Interviewer: The target is an ORF6C domain-containing protein from an Anaerolineales bacterium.

Target sequence: MDSIEQRLSPRESVTPDQASQISQAVKTVAIALGKQTQRSEFGAVYGELYRKFGITSYKLMPASRFKESMQFLTEWYRSLTGSDEIPF

Starting antibody Fv: VH: EVQLLESGPELVRLGASVKVSCKASGYNFNDGTMYWVKQSHGKSLEWIGYIVVRLDQVSYNQKFKGKATLTVDKSSSTAFMHLNSLTSEDSAVYYCARYGRTYSDGRYKSYWGQGTSVTVSS VL: DIVMTQAAPSVPVTPGESVSISCRSSKSLDPSDPNQSLYWFLQRPGQSPQLLIYRFSNRASGVPDRFSGSGSGTAFTLRISKVEAEDVGVYYCMQKSYFTRTFGGGTKLDVK

In silico complex, binder last:
Amino acid sequence: MDSIEQRLSPRESVTPDQASQISQAVKTVAIALGKQTQRSEFGAVYGELYRKFGITSYKLMPASRFKESMQFLTEWYRSLTGSDEIPF
Amino acid sequence: EVQLLESGPELVRLGASVKVSCKASGYNFNDGTMYWVKQSHGKSLEWIGYIVVRLDQVSYNQKFKGKATLTVDKSSSTAFMHLNSLTSEDSAVYYCARYGRTYSDGRYKSYWGQGTSVTVSS
Amino acid sequence: DIVMTQAAPSVPVTPGESVSISCRSSKSLDPSDPNQSLYWFLQRPGQSPQLLIYRFSNRASGVPDRFSGSGSGTAFTLRISKVEAEDVGVYYCMQKSYFTRTFGGGTKLDVK
């Protein structure tokens, strides 16, 4: 218990606004993917995000990796649209 | 040549609805995102929302949720914006637009409709 | 929400002179973030807007090199060197941050 507190102290997680933007991006990707697979894909997209960034909740995304996480989701969305233009 | 042709001016009554069309030509309609923009007289531009055509997937400016509905008809390469429950504050010029690189020439540009004037009368 | 402010509603200029149009954002915009961007548009009298600058400093296709965009953080500038008569109109900045887009109030270039 006590040693875990010392290991975790230097890292700062994303702000509530940043967390909201990650969640919106996940939903955007999941809806697009679900249209291809004909099923709900929210769990799959959250799962890939969590595996790539080593987190258990999007609210625990390190602040220093926020932009990288949004880039990951944006590139995924680009792959689903086939468009050079990315709306988010 | 890429063109966006909007429907003509609308004079509508308070509380009614209007549907503005935007016919696209000169590019693959499914490869684009269509943006809608409001310009009130003497005021700046406001984004209403956009629709990713391939996916039929919309996103709205929070201010316009419940006011505007964006749709497409892929077979006619036409985008639509429906405005409900019109008030005098909805009187404006409405543009459809796209920007970015197009399939046909790869250049980064914007293309805009000519604008649709909507006038809400009492 | 991110507010975009163009403090000058109008800027007078004589053809051949250079001019700068300013735009400020209420939150910092990061050019290294591919999901944030700053655009400049021109709306000539009686016309639809047209894109001049995308991603802070890149000129759109067909835009003369006398137009240049600069700035970072919260302060952005469109510079027009050697203004020509065709440059009349209203100039708008617009920010993009992920799902949000906000235009500035516009700056009219008043060519004498």
């Amino acid at each position: 218990m006590d040693s875990i507190e010392q290991r975790l102290s230097p890292r700062e997680s994303v702000t509530p606004d940043q967390a909201s933007q990650i969640s919106q991006a996940v939903k955007t990707v999941a809806i697009a993917l679900g249209k291809q697979t004909q099923r709900s894909e929210f769990g799959a997209v959250y799962g890939e995000l969590y595996r790539k960034f080593g987190i258990t909740s999007y609210k625990l995304m390190p602040a220093s990796r926020f932009k990288e996480s949004m880039q990951f989701l944006t590139e995924w969305y680009r792959s689903l649209t086939g468009s050079d233009e990315i709306p988010f | 040549e890429v063109q966006l042709l909007e429907s003509g001016p609308e004079l509508v009554r308070l509380g009614a609805s209007v549907k503005v069309s935007c016919k696209a030509s000169g590019y693959n309609f499914n490869d684009g995102t269509m943006y809608w923009v409001k310009q009130s007289h003497g005021k700046s531009l406001e984004w209403i929302g956009y629709i990713v055509v391939r996916l039929d997937q919309v996103s709205y400016n929070q201010k316009f949720k419940g006011k505007a509905t964006l749709t497409v008809d892929k077979s006619s390469s036409t985008a639509f914006m429906h405005l409900n429950s019109l008030t005098s504050e909805d009187s404006a010029v409405y543009y459809c637009a796209r920007y970015g690189r197009t399939y046909s020439d790869g250049r980064y540009k914007s293309y805009w409709g000519q604008g649709t004037s909507v006038t809400v009368s009492s | 929400d991110i507010v975009m402010t163009q403090a000058a509603p109008s800027v007078p200029v004589t053809p051949g002179e250079s001019v700068s149009i300013s735009c400020r954002s209420s939150k910092s915009l990061d050019p290294s973030d591919p999901n944030q961007s700053l655009y400049w548009f021109l709306q000539r009298p009686g016309q639809s807007p047209q894109l001049l600058i995308y991603r802070f400093s890149n000129r759109a296709s067909g835009v003369p090199d006398r137009f240049s965009g600069s700035g970072s953080g919260t302060a952005f500038t469109l510079r027009i060197s050697k203004v020509e008569a065709e440059d009349v109109g209203v100039y708008y900045c617009m920010q993009k941050s992920y799902f949000t887009r906000t235009f500035g109030g516009g700056t009219k270039l008043d060519v004498k």

Designer: Every structure and outcome here is a model's prediction, not a measurement.

Interviewer: Numbering each chain sequentially, what happens with heavy Asp31 to Asn, light Lys96 to Arg and light Phe99 to Gln?

Designer: Asp31 grazes target Ser83, Lys96 contacts Ile86 and Phe88, and Phe99 rests against Gln24, Ala25, Thr28 and Phe88. Predicted binding is far weaker. The antibody sits differently, with Gln99 over by target Gln36 and Leu80, perhaps because an aromatic anchor is gone.

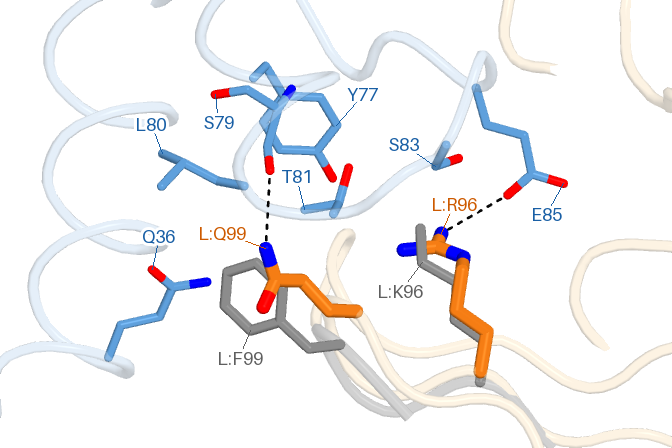
Light Phe99 to Gln and Lys96 to Arg, old binder overlaid on the new pose, with old side chains gray, new ones orange and target residues, including Gln36 and Glu85, blue. Throughout, dashed lines are the polar contacts of just the one model drawn; the discussion ignores those that don't recur across predictions.

Interviewer: What about light Asp33 to Asn?

Designer: Asp33 lies against target Lys67. This mutant comes out ahead in the prediction and is kept. Asn33 only brushes Lys67, and heavy Lys74 nears the like-charged target Lys35, so the contacts don't explain the gain.

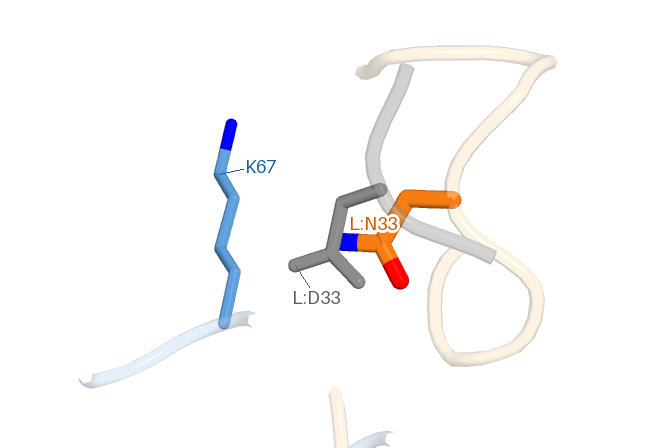
Light Asp33 to Asn beside target Lys67.

Interviewer: And heavy Gly100 to Arg, with light Lys96 to Val and Phe99 to Val?

Designer: Gly100 skims target Glu85, Lys96 hydrogen-bonds to the backbone of Ile86 and Phe88, and Phe99 covers Gln21, Gln24, Ala25 and Phe88. Predicted affinity decreases sharply. No reliable pose emerges; valines are probably too short to preserve those contacts.

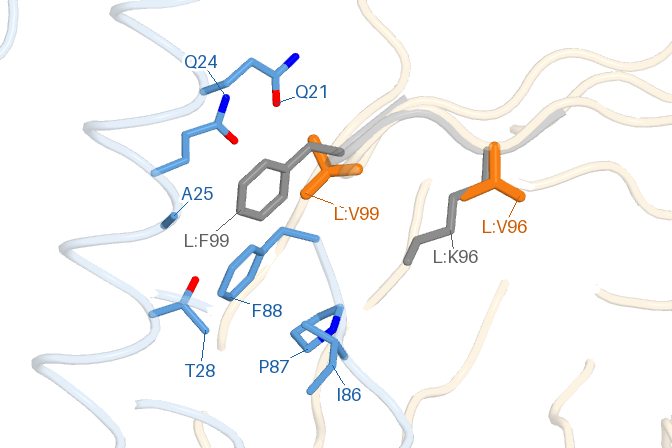
Light Phe99 to Val and Lys96 to Val, overlaid on the earlier pose, near target Gln24 and Phe88.

Interviewer: What does heavy Tyr99 to Phe do?

Designer: This CDR-H3 tyrosine has no consistent target contact. Predicted binding is about the same, so Tyr stays. Phe only grazes target Glu85, suggesting the hydroxyl matters little.

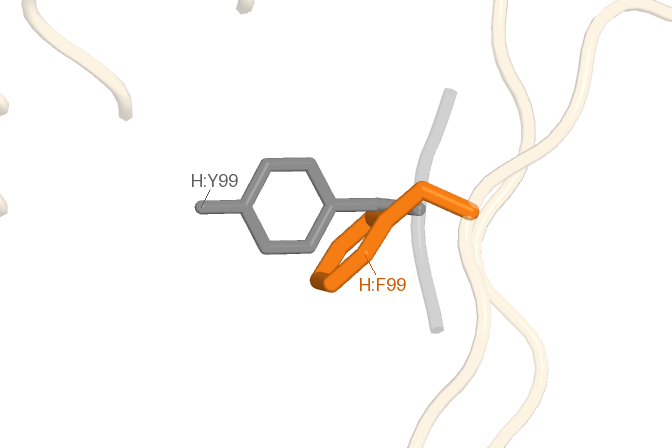
Heavy Tyr99 to Phe, with no target residue close enough to draw.

Interviewer: How about heavy Tyr108 to Trp, light Pro34 to Glu and light Ser97 to Tyr?

Designer: Tyr108 brushes target Glu85; the others make no lasting contact. Predicted affinity increases, and all three carry forward. Trp108 lies against target Asp84 and Glu85, and Tyr97 skims Gln21 and Phe66. Glu34 meets target Thr74 and forms a salt bridge with Arg78, despite nearby Glu75. Charge pairing and extra packing may both help.

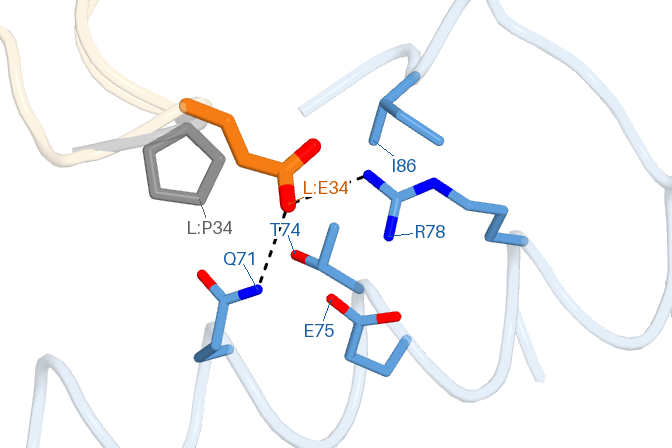
Light Pro34 to Glu near target Thr74, Glu75 and Arg78.

Interviewer: And heavy Tyr99 to Phe in this background?

Designer: Tyr99 now just reaches target Glu85. The mutant comes out level in the prediction and isn't kept. Phe makes the same marginal contact.

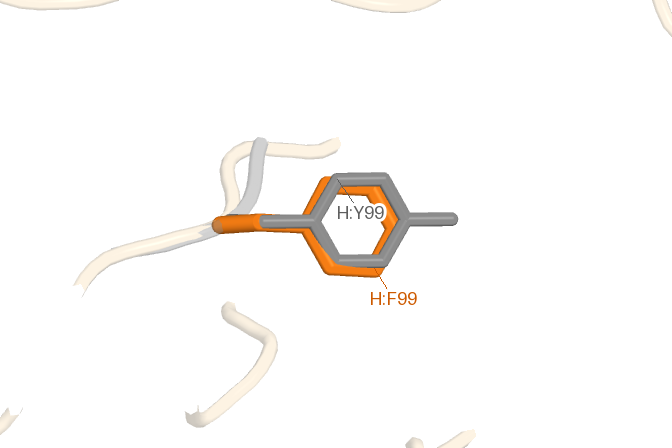
Heavy Tyr99 to Phe, with no target residue in drawing range.

Interviewer: What of heavy Val52 to Thr, heavy Tyr99 to Ser and light Glu34 to Ser?

Designer: Val52 grazes target Tyr77 and Pro87, Tyr99 grazes Glu85, and Glu34 pairs with Arg78. Predicted affinity holds steady, so the best design so far stands. Ser34 loses the salt bridge, while Thr52 hydrogen-bonds to target Tyr77 and touches Thr81. These may cancel, or the bridge may be worth little.

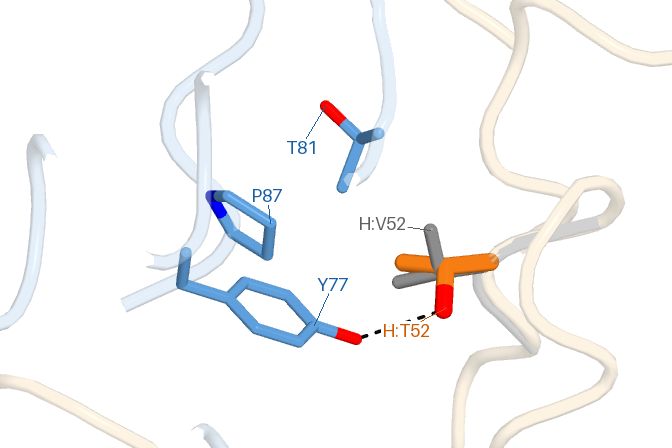
Heavy Val52 to Thr near target Tyr77, Thr81 and Pro87, old binder overlaid on the new pose.

Interviewer: What happens with heavy Gln57 to Phe?

Designer: Gln57, in CDR-H2, leans on target Ile31. Predicted binding is stronger, and Phe57 joins the best design so far. Its ring spans target Lys27, Thr28 and Ile31, while heavy Leu55 and light Phe99 also reach Thr28. This helix face seems to suit a broad nonpolar side chain.

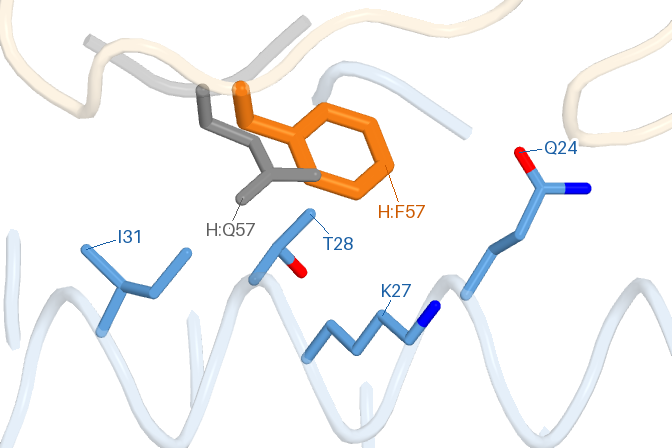
Heavy Gln57 to Phe beside target Lys27, Thr28 and Ile31.

Interviewer: And heavy Arg54 to Glu, heavy Arg101 to Lys and light Phe99 to Leu?

Designer: Arg54's backbone hydrogen-bonds to target Lys35, Arg101 pairs with Asp84, and Phe99 links the Gln21–Thr28 stretch with Pro87 and Phe88. The mutant falls far behind in the prediction. Lys101 keeps the salt bridge and Glu54 touches Lys35, but Leu99 misses target Ala25, Thr28 and Pro87. Hydrophobicity without the ring's reach may be insufficient.

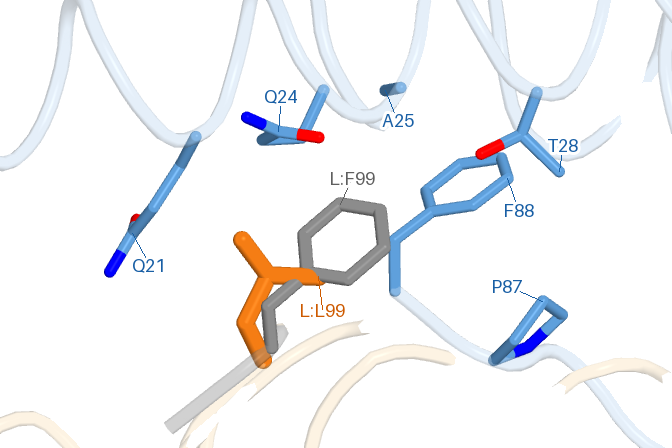
Light Phe99 to Leu among target Gln21, Ala25, Thr28 and Phe88.

Interviewer: How about heavy Phe57 to Arg, light Glu34 to Trp and light Phe99 to Asn?

Designer: Both phenylalanines cover the target helix around Thr28, while Glu34 contacts Gln71, Thr74 and Arg78. Predicted binding is much weaker. The antibody cannot be placed with confidence, plausibly because both rings are lost and Arg57 would face the positive target Lys27.

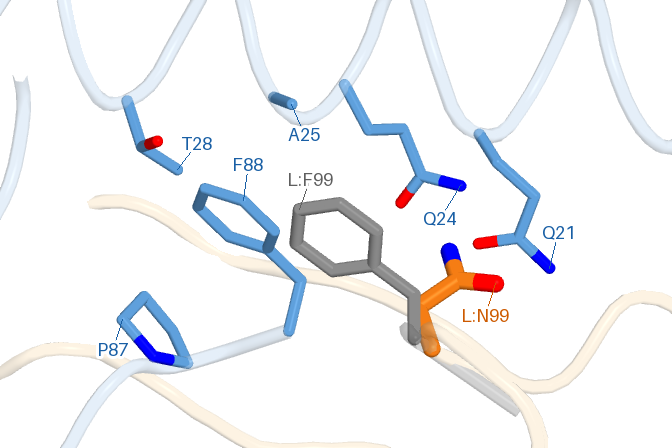
Light Phe99 to Asn, overlaid on the earlier pose, near target Gln21, Thr28 and Phe88.

Interviewer: What about heavy Phe57 to Asp, light Glu34 to Asn and light Thr100 to Asn?

Designer: Phe57 and Glu34 have those same contacts, and Thr100 hydrogen-bonds to target Gln21. Predicted affinity decreases greatly. Asp57 gains a salt bridge to target Lys27, but both asparagines make only glancing contact, and heavy Leu55 and light Phe99 leave target Thr28. The charge pair apparently cannot repay the lost packing and bonds.

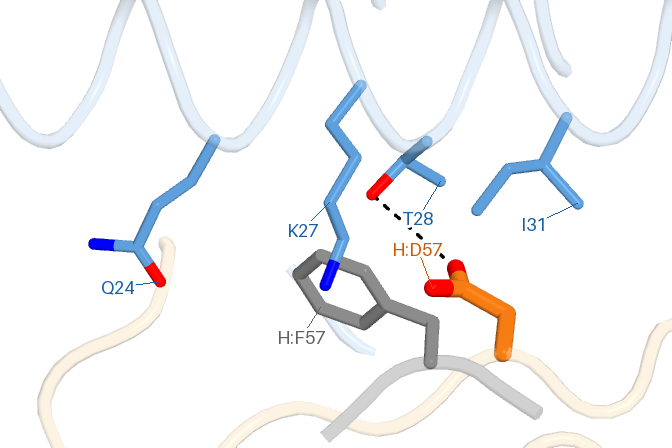
Heavy Phe57 to Asp beside target Lys27, Thr28 and Ile31.

Interviewer: And heavy Thr33 to Arg, light Asn33 to Ala and light Lys96 to Tyr?

Designer: Thr33 skims target Glu85, Asn33 rests on Lys67, and Lys96 holds Phe88. This one comes out far behind in the prediction. Arg33 bonds to the target backbone at Ile86 and Pro87, and Ala33 and Tyr96 keep their partners. However, heavy Tyr50 and Val52 lose contacts with Pro87, so the added bulk may disturb the loop's fit.

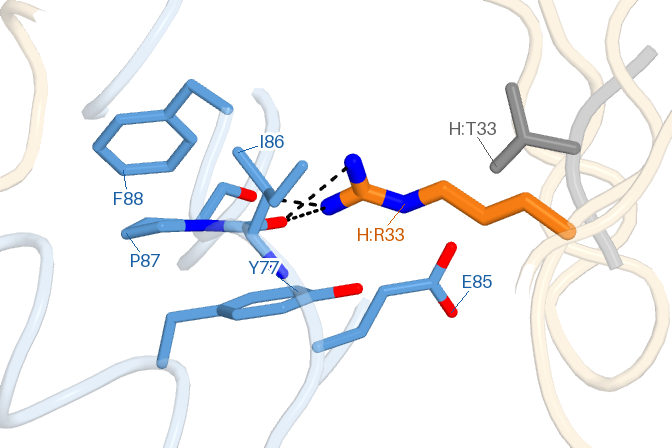
Heavy Thr33 to Arg near target Glu85, Ile86 and Pro87.

Interviewer: What does light Arg101 to Lys do?

Designer: Arg101 hardly reaches target Pro87. Predicted binding is essentially unchanged, and Arg stays. Lys has no stable contact, so this position seems peripheral here.

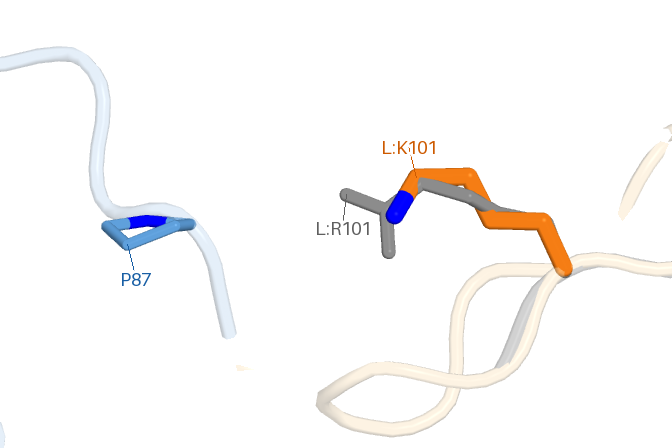
Light Arg101 to Lys near target Pro87.

Interviewer: How about heavy Thr33 to Leu, light Asn33 to Arg and light Tyr98 to Trp?

Designer: Thr33 borders target Glu85, Asn33 meets Lys67, and Tyr98 nestles against Gln21, Phe66 and Met70. Predicted binding is far weaker. Trp98 keeps those partners and Leu33 touches target Glu85 and Pro87, but light Asp30 loses its salt bridge to Lys67. Placing Arg33 beside that lysine may be unfavorable, though no substitution is isolated.

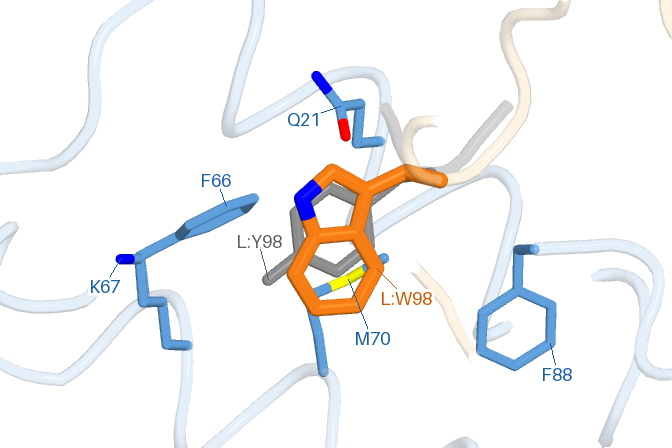
Light Tyr98 to Trp beside target Gln21, Phe66 and Met70.

Interviewer: And heavy Trp108 to Tyr?

Designer: Trp108 lies against target Asp84. Predicted affinity barely moves, and Trp stays. Tyr makes no steady contact, and heavy Arg101 loses its salt bridge to Asp84, suggesting that neither interaction matters much here.

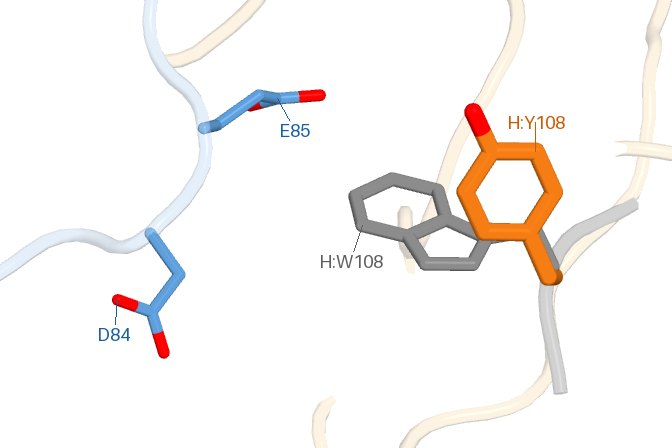
Heavy Trp108 to Tyr near target Asp84 and Glu85.

Interviewer: Which design is best overall?

Designer: The one with heavy Gln57 to Phe and Tyr108 to Trp, plus light Asp33 to Asn, Pro34 to Glu and Ser97 to Tyr. Its predicted binding is far stronger than the starting design's, with a confidently modelled interface.

Final sequence: VH: EVQLLESGPELVRLGASVKVSCKASGYNFNDGTMYWVKQSHGKSLEWIGYIVVRLDFVSYNQKFKGKATLTVDKSSSTAFMHLNSLTSEDSAVYYCARYGRTYSDGRWKSYWGQGTSVTVSS VL: DIVMTQAAPSVPVTPGESVSISCRSSKSLDPSNENQSLYWFLQRPGQSPQLLIYRFSNRASGVPDRFSGSGSGTAFTLRISKVEAEDVGVYYCMQKYYFTRTFGGGTKLDVK

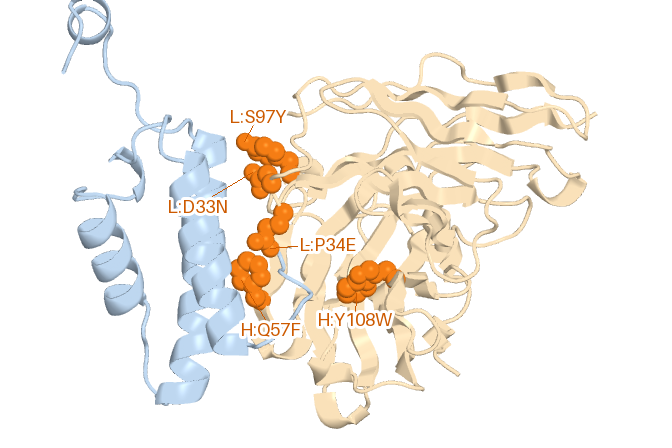
The final complex, target pale blue and binder pale orange, with side chains that differ from the start as orange spheres.

Interviewer: What does this target want from a binder?

Designer: The predictions favor nonpolar cover on the target's helical surface from Gln21 to Lys35, supplied by heavy Phe57, heavy Leu55 and light Phe99. Phe57 helps on its own. Every mutant lacking light Phe99 falls far behind, though each carries other substitutions.

The favored design also sets light Tyr98 against target Phe66 and Met70, and light Lys96 against Phe88. Beside target Lys67, light Asp30 supplies a negative charge, while neutral Asn is preferred to Asp at light 33. Light Glu34 pairs with target Arg78 but may be replaceable, and heavy 99, heavy 108 and light 101 tolerate conservative substitutions.

The predictions discourage combinations that swap either phenylalanine for a smaller or polar residue, replace light Lys96, or enlarge heavy Thr33, even when new hydrogen bonds or salt bridges appear.